Target, a DUF4304 domain-containing protein from the Parcubacteria group: MTFRINNLNYNLTELVRRLGYRPIGYTPQNELNCVRPLGGDYPRFHIYLKEDPRIITFNIHLDQKKPSYEGTAAHAGDYESDAVKQEVEWLKKVIYESA

Starting nanobody, numbered sequentially along its chain: ELQLVESGGGLVQAGGSLTVSCAASGDISGIGRMGWSRQAPGKERELVAEISDTGGTLYADTVKGRFTISRDNAKNTLYLQMNSLKPEDTAMYYCAALQGFRGGPAVYHWGQGTQVTVSG

Structure prediction before any mutation:
């Protein structure tokens, strides 16, 4: 899921840490790669931030524990989609309230 | 400092129900998220459930439909209602809180855990 904010000259690593995310590096496309673990490796939210002069683009997905069974993967999509929507709304709230 | 204390763990038969609680005390300001994680012997710690200060919830697939997370903001207490318990739910259950959304990095705080043992 993707959303955008105005770039108010943020320090990206400070921004994501204030959101409870930890930077784990940059992609070859110079996107800041971050995770929000909650007491384990999975499930966890994974975000990528692309910084442009006027906008910051967030790409967010939920990293599920990868099952070795086909059936468990079939139902994760709807639950993941709802959880990702709730995360996006929370992130927007925290970012705008801090601005 | 923020303190988190879990309670309500114990021994329960398979198919049974149990509620675990987490009381937050001390510096409780700025808690944006709380959750439950668990660790079984020989396994990595895993997220069980999370709830945000806006009421959004997340559940691990292994507990979806059986467990319910809730938060009582007036009591600063987090709950996990566990129904239809299975032996594989046997673990130490840890409370977690994400704190510090105002001006600094958010920091995770952990309780010492409460043991849930499912026999049967």
């Amino acid at each position: 899921m993707t959303f955008r904010i105005n770039n108010l000259n943020y320090n990206l690593t400070e921004l994501v840490r204030r959101l409870g995310y930890r930077p784990i590096g940059y992609t070859p496309q110079n996107e800041l790669n971050c995770v929000r673990p909650l007491g384990g490796d999975y499930p966890r939210f994974h975000i990528y931030l692309k910084e442009d002069p006027r906008i910051i683009t967030f790409n967010i997905h939920l990293d599920q524990k990868k099952p070795s069974y086909e059936g468990t993967a079939a139902h994760a999509g709807d639950y993941e989609s709802d959880a990702v929507k709730q995360e996006v709304e929370w992130l927007k709230k925290v970012i705008y309230e801090s601005a | 400092e923020l303190q988190l204390v879990e309670s309500g763990g114990g021994l329960v038969q398979a198919g049974g129900s149990l509620t675990v609680s987490c009381a937050a005390s001390g510096d409780i300001s700025g808690i944006g998220r709380m959750g439950w994680s668990r660790q079984a012997p020989g396994k990595e710690r895993e997220l069980v459930a999370e709830i945000s200060d806006t009421g959004g919830t997340l559940y691990a697939d292994t507990v979806k439909g059986r467990f319910t997370i809730s938060r009582d903001n007036a009591k600063n207490t987090l709950y996990l209602q566990m129904n239809s318990l299975k032996p594989e739910d046997t673990a130490m259950y840890y409370c977690a809180a994400l704190q510090g959304f105002r001006g600094g990095p958010a920091v995770y705080h952990w309780g010492q855990g409460t043991q849930v043992t499912v026999s049967g």

All structures and binding effects here are computed rather than measured, and may be mistaken.

## Design 1

The binder's Thr54, in CDR2, rests against target Lys93. Does Thr54Asp bind more tightly or more loosely than the parent, meaning the best design so far?

Prediction: Neither; it binds about as well, and the starting design remains the parent. Asp54 only grazes target Trp90 and Lys93, forming no salt bridge despite its negative charge.

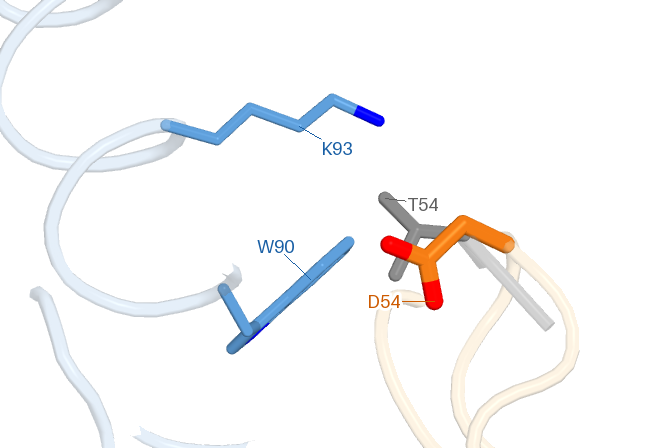
Thr54Asp near target Trp90 and Lys93, with the old side chain gray, the new one orange and target residues blue. These views use one predicted model apiece and draw its polar contacts as dashes; the description keeps to bonds found in a majority of the models.

## Design 2

Arg33 in CDR1 lies against target Arg36 and Trp90 and forms a salt bridge with Glu87. Glu50 in CDR2 pairs with target Arg36. In what direction, if any, does Arg33Asn + Glu50Gly move binding?

Prediction: Sharply downward. No reliable binding pose emerges. Removing both binder charges probably dismantles a cluster of complementary charges.

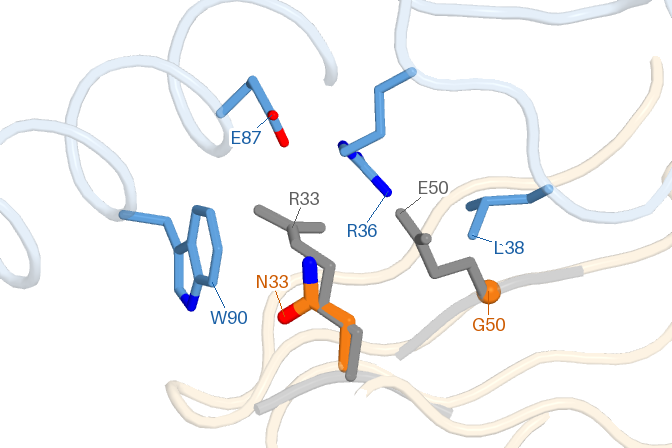
Arg33Asn + Glu50Gly overlaid on the parent's pose, near target Arg36, Glu87 and Trp90.

## Design 3

Binder Arg33 pairs with target Glu87. Asp53 in CDR2 hydrogen-bonds to target Trp90 and pairs with Lys93, while Leu98 in CDR3 touches target Gly20. Is Arg33Trp + Asp53Gln + Leu98Thr preferred over the parent?

Prediction: No, the parent binds far better. The variant cannot be placed with confidence. Losing two salt bridges is a plausible cause, though no substitution is isolated.

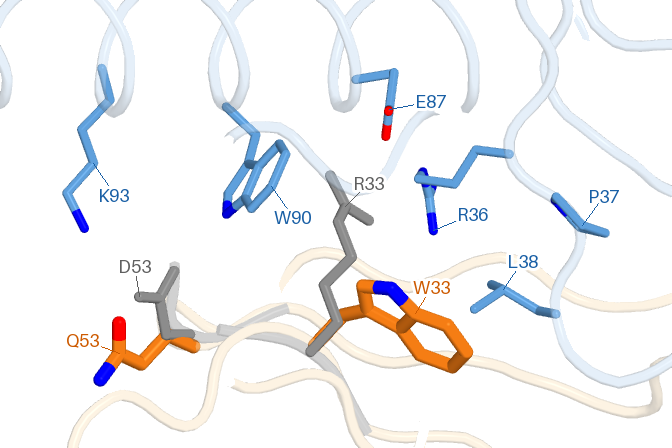
Arg33Trp + Asp53Gln overlaid on the parent's pose, near target Arg36, Glu87, Trp90 and Lys93.

## Design 4

Tyr59 in CDR2 and Ala106 in CDR3 hydrogen-bond through their backbones to target Tyr79 and Arg17, respectively. What is the expected effect of Tyr59Asp + Ala106Ile?

Prediction: Diminished binding. The pose is uncertain. Backbone bonds need no particular side chain, but added charge or branching may disturb the fit that permits them.

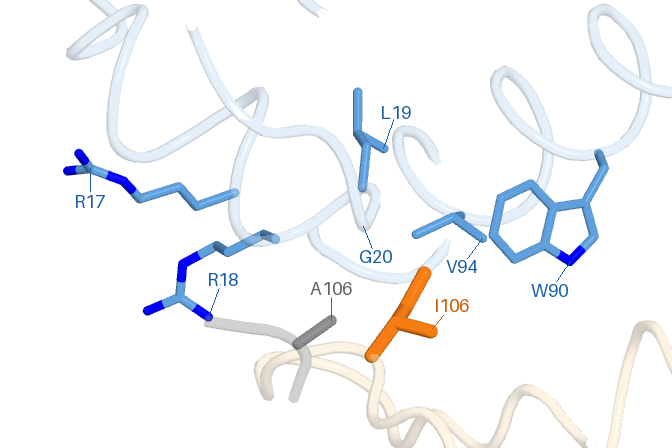
Ala106Ile near target Arg17, Arg18, Leu19 and Gly20.

## Design 5

In CDR2, Ser52 grazes target Trp90, and Leu58 sits against target Phe45 and Tyr79. Phe101 in CDR3 leans on target Trp90. Does Ser52Trp + Leu58Thr + Phe101Ile tighten or loosen binding?

Prediction: It loosens binding greatly. With no dependable pose, the cause is open: tryptophan may crowd the interface, and threonine offers less hydrophobic surface than leucine.

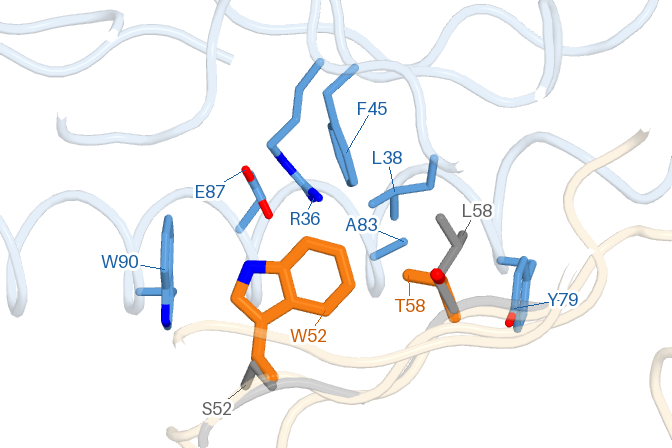
Ser52Trp + Leu58Thr overlaid on the parent's pose, near target Phe45, Tyr79 and Trp90.

## Design 6

Binder Arg33 contacts target Arg36, Glu87 and Trp90, and binder Thr54 touches target Lys93. Which way, if any, does Arg33Lys + Thr54Asp move binding?

Prediction: Upward, making this the new parent. Lys33 keeps arginine's packing and salt bridge, while Asp54 skims target Glu89, Trp90 and Lys93. Binder Ser52 now settles against target Trp90, and framework Arg45 hydrogen-bonds to the backbone of target Gly39. Since Thr54Asp alone is neutral, lysine likely drives the gain, perhaps because its smaller charged tip fits better beside the positive target Arg36.

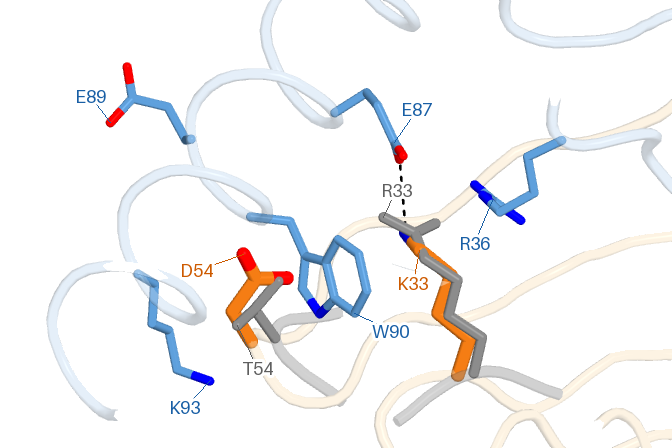
Arg33Lys + Thr54Asp near target Arg36, Glu87, Glu89, Trp90 and Lys93.

## Design 7

Binder Ser52 now rests on target Trp90, and binder Leu58 on target Tyr79. Is Ser52Ile + Leu58Ala preferred over the parent?

Prediction: No, the parent binds much better. No convincing pose is found. Isoleucine may be too bulky at 52, alanine too short at 58, or both.

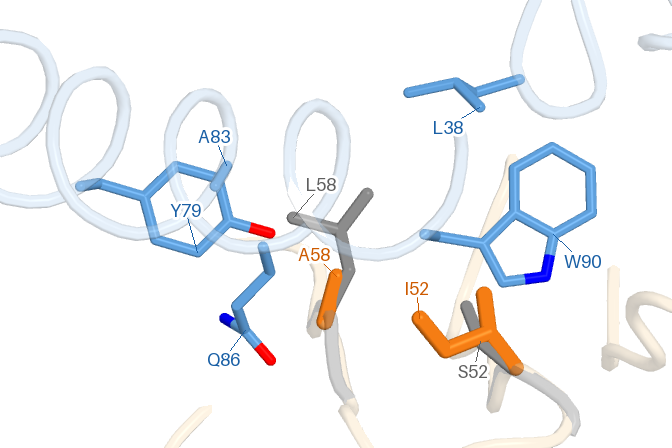
Ser52Ile + Leu58Ala overlaid on the parent's pose, near target Tyr79, Ala83 and Trp90.

## Design 8

Binder Leu58 meets target Tyr79. In CDR3, Leu98 touches target Gly20 and Gly104 brushes target Arg18. What effect is expected from Leu58Ile + Leu98Gly + Gly104Asn?

Prediction: Greatly diminished binding. The new contacts cannot be read reliably. Glycine at 98 may give up packing and slacken CDR3, but any of the three could contribute.

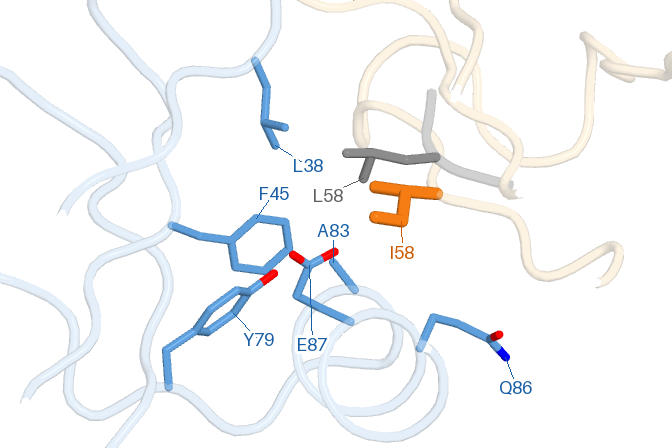
Leu58Ile near target Phe45, Tyr79, Ala83 and Glu87.

## Design 9

Binder Phe101 lies against target Arg18, Leu19, Trp90 and Val94. Binder Leu58 still meets target Tyr79, and binder Gly104 brushes target Arg18. Does Leu58Ile + Phe101Arg + Gly104Arg bind more tightly or more loosely?

Prediction: More tightly, and all three substitutions carry forward. Ile58 nestles against target Phe45 and Ala83, Arg101 has no lasting contact, and Arg104 only brushes target Arg18. Binder Arg45 loses its bond to target Gly39. Isoleucine may suit its nonpolar patch, but it also appears in Design 8, and the contacts do not fully explain the gain.

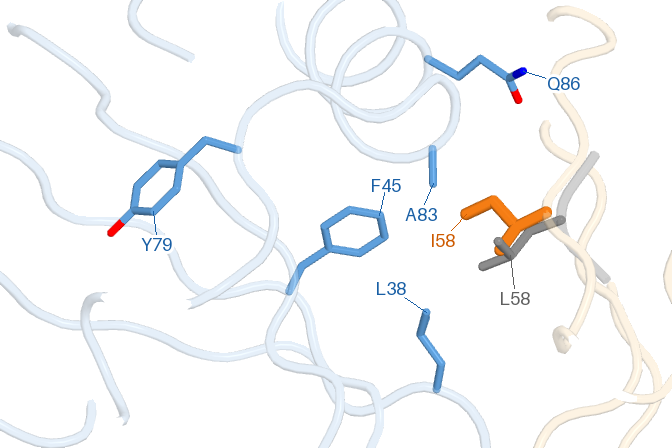
Leu58Ile near target Leu38, Phe45, Tyr79 and Ala83.

## Design 10

The backbones of Gly32 in CDR1 and Thr57 in CDR2 hydrogen-bond to target Trp90 and Gln86, respectively. Pro105 in CDR3 rests on target Arg17. In what direction does Gly32Ser + Thr57Ile + Pro105Met move binding, if at all?

Prediction: Downward. Ile57 and Met105 preserve the old contacts, but Ser32 touches target Trp90 without the hydrogen bond, and binder Asp53 loses its salt bridge to target Lys93. These losses seem to outweigh new packing of binder Arg45 and Asp54 against target Gly39 and Trp90, respectively.

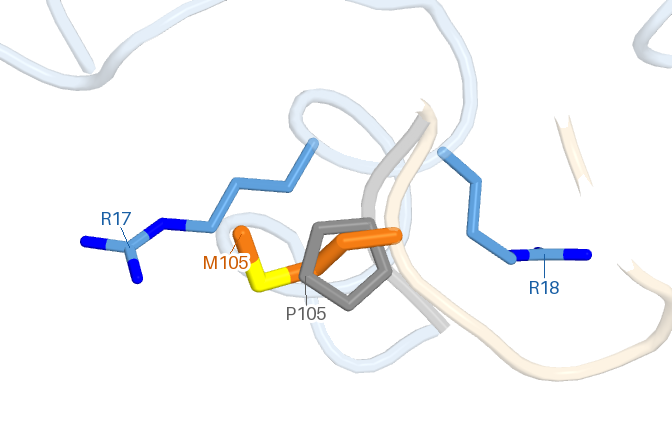
Pro105Met near target Arg17 and Arg18.

## Design 11

Binder Lys33 pairs with target Glu87, and binder Ala106 shares a backbone hydrogen bond with target Arg17. Is Lys33Trp + Ala106Phe preferred for engaging the target?

Prediction: No, the parent binds far better. The variant has no trustworthy pose. Tryptophan cannot make the salt bridge, and either ring may be too large for its site.

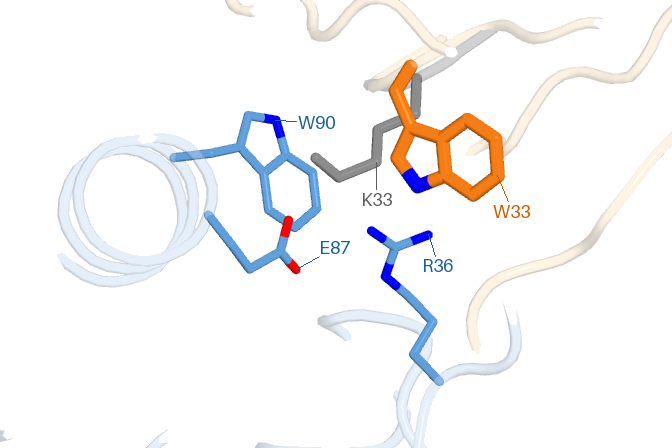
Lys33Trp overlaid on the parent's pose, near target Arg36, Glu87 and Trp90.

## Design 12

Binder Lys33 and Asp53 pair with target Glu87 and Lys93, respectively, and Gly103 in CDR3 skims target Arg18. What is the expected effect of Lys33Glu + Asp53Ile + Gly103Gln?

Prediction: Much weaker binding. The pose is unresolved. Glutamate probably repels target Glu87, while isoleucine can make neither of aspartate's polar contacts.

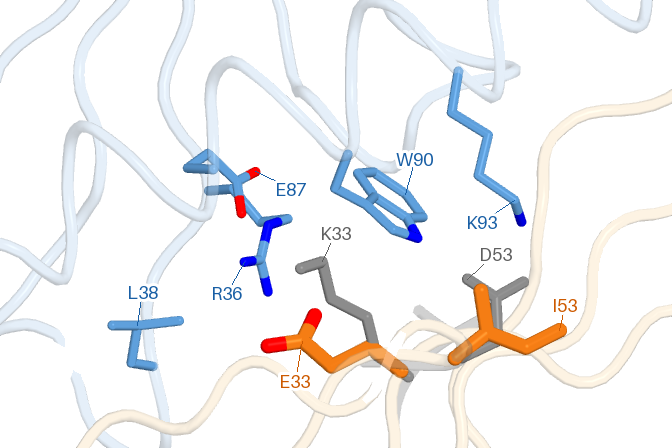
Lys33Glu + Asp53Ile overlaid on the parent's pose, near target Arg36, Glu87, Trp90 and Lys93.

## Design 13

Binder Lys33 lies against target Arg36 and Trp90 while pairing with Glu87. Does Lys33Arg, which restores the starting residue, tighten or loosen binding?

Prediction: It loosens binding greatly, leaving no reliable pose. Positive charge alone appears insufficient, and arginine's broader tip may fit poorly beside target Arg36. Arginine does form the salt bridge in the starting design, so the size of the penalty may depend on the other substitutions.

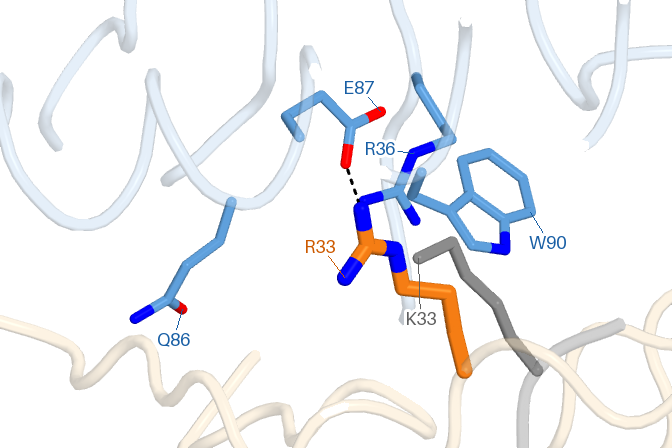
Lys33Arg near target Arg36, Gln86, Glu87 and Trp90.

## Design 14

Binder Asp53 bonds to target Trp90 and Lys93, its neighbor Asp54 grazes the same helix, and binder Ala106 bonds to the backbone of target Arg17. Which way, if any, does Asp53Ser + Asp54Ser + Ala106Gly move binding?

Prediction: Steeply downward. The binder's placement is uncertain. Removing the negative charges near target Lys93 may be responsible, as may extra flexibility in CDR3.

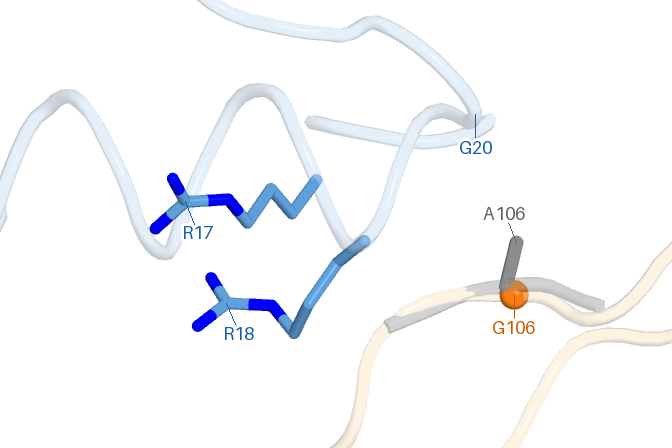
Ala106Gly overlaid on the parent's pose, near target Arg17, Arg18 and Gly20.

## Design 15

The backbone of binder Gly32 hydrogen-bonds to target Trp90, and binder Arg104 lightly touches target Arg18. Is Gly32Pro + Arg104Ser preferred over the parent?

Prediction: No, the parent binds better. Pro32 contacts target Trp90 without the hydrogen bond, and binder Ser52 loses its packing on that ring. Ser104 still grazes target Arg18. As in Design 10, replacing Gly32 may disturb the fit around the tryptophan, though neither design isolates it.

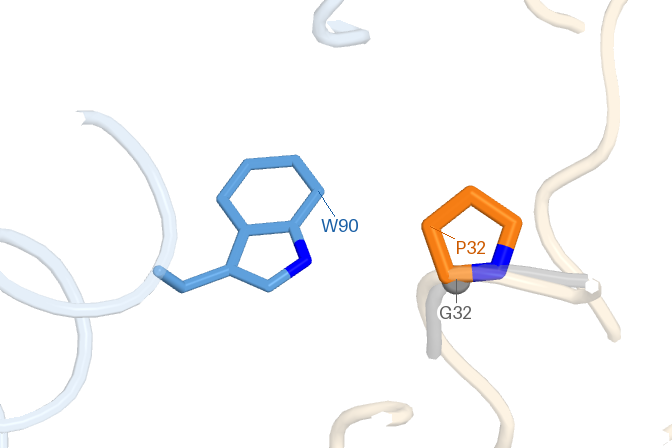
Gly32Pro beside target Trp90.

## Design 16

Binder Glu50 forms a salt bridge with target Arg36, and binder Ala106 bonds to the backbone of target Arg17. What effect is expected from Glu50Gln + Ala106Asp?

Prediction: Strongly diminished binding. No clear pose emerges. Neutral glutamine may leave target Arg36 uncompensated beside binder Lys33, and aspartate may be costly where the two backbones meet.

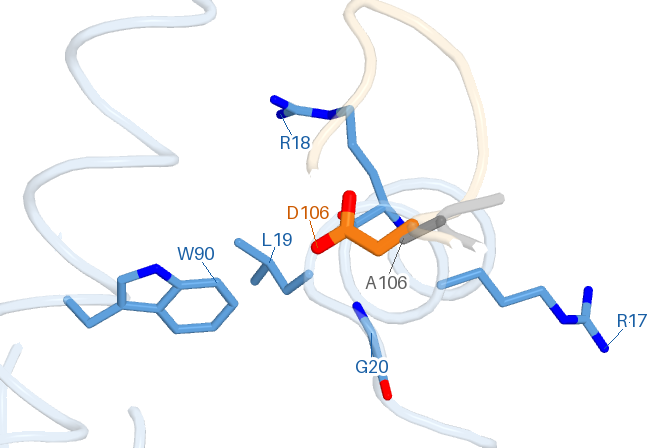
Ala106Asp near target Arg17, Arg18, Leu19 and Gly20.

## Design 17

Gly100 in CDR3 makes no persistent contact with the target. Does Gly100Leu bind more tightly or more loosely than the parent?

Prediction: More tightly, and the substitution is kept. Leu100 packs against target Trp90 and Val94, probably covering hydrophobic surface that binder Phe101 occupies before Design 9.

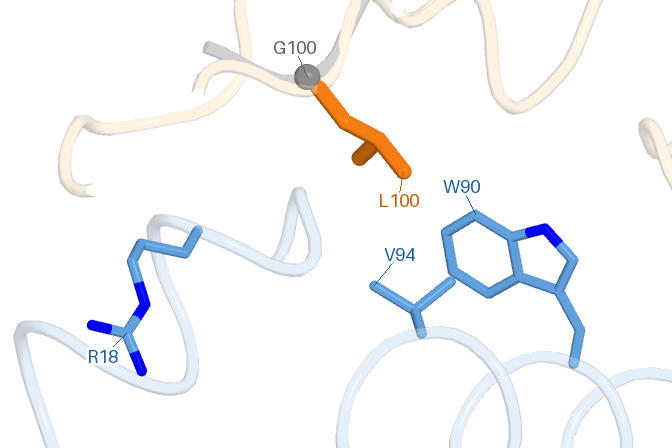
Gly100Leu near target Arg18, Trp90 and Val94.

## What the target favors

The best design overall is Design 17, carrying Arg33Lys + Thr54Asp + Leu58Ile + Gly100Leu + Phe101Arg + Gly104Arg. It is predicted to bind far better than the starting nanobody, with a confidently modelled interface.

Its sequence: ELQLVESGGGLVQAGGSLTVSCAASGDISGIGKMGWSRQAPGKERELVAEISDDGGTIYADTVKGRFTISRDNAKNTLYLQMNSLKPEDTAMYYCAALQLRRGRPAVYHWGQGTQVTVSG

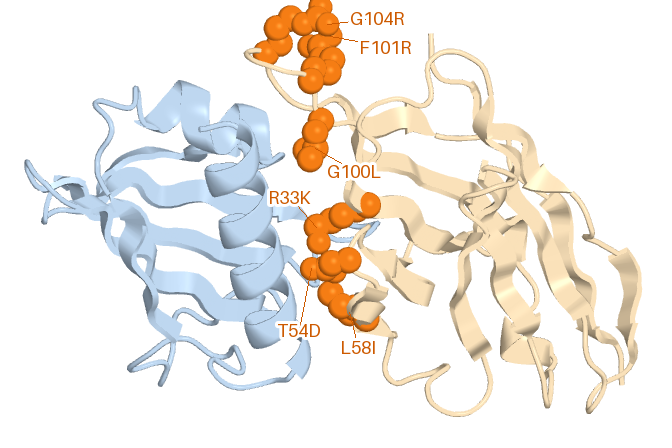
The whole final complex, with the target pale blue, the binder pale orange and side chains that differ from the start as orange spheres.

The predictions favor a binder that surrounds target Trp90 and matches the nearby charges. Binder Lys33 pairs with target Glu87, binder Glu50 with target Arg36, and binder Asp53 with target Lys93. Lysine at 33 and leucine at 100, which covers target Trp90 and Val94, have the clearest support, because single substitutions test them.

The other preferences are inferred from combined substitutions. On the binder, they point to acidic residues at 50 and 53, glycine at 32, a small serine at 52, aliphatic side chains at 58 and 98, and alanine at 106, where the backbone meets target Arg17. Positions 54, 101 and 104 appear more tolerant and accept charged residues.

The predictions disfavor designs that neutralize or reverse the salt-bridging charges, exchange Lys33 even for arginine, add bulk at 32, 52 or 106, or shorten the hydrophobic side chains at 58 and 98.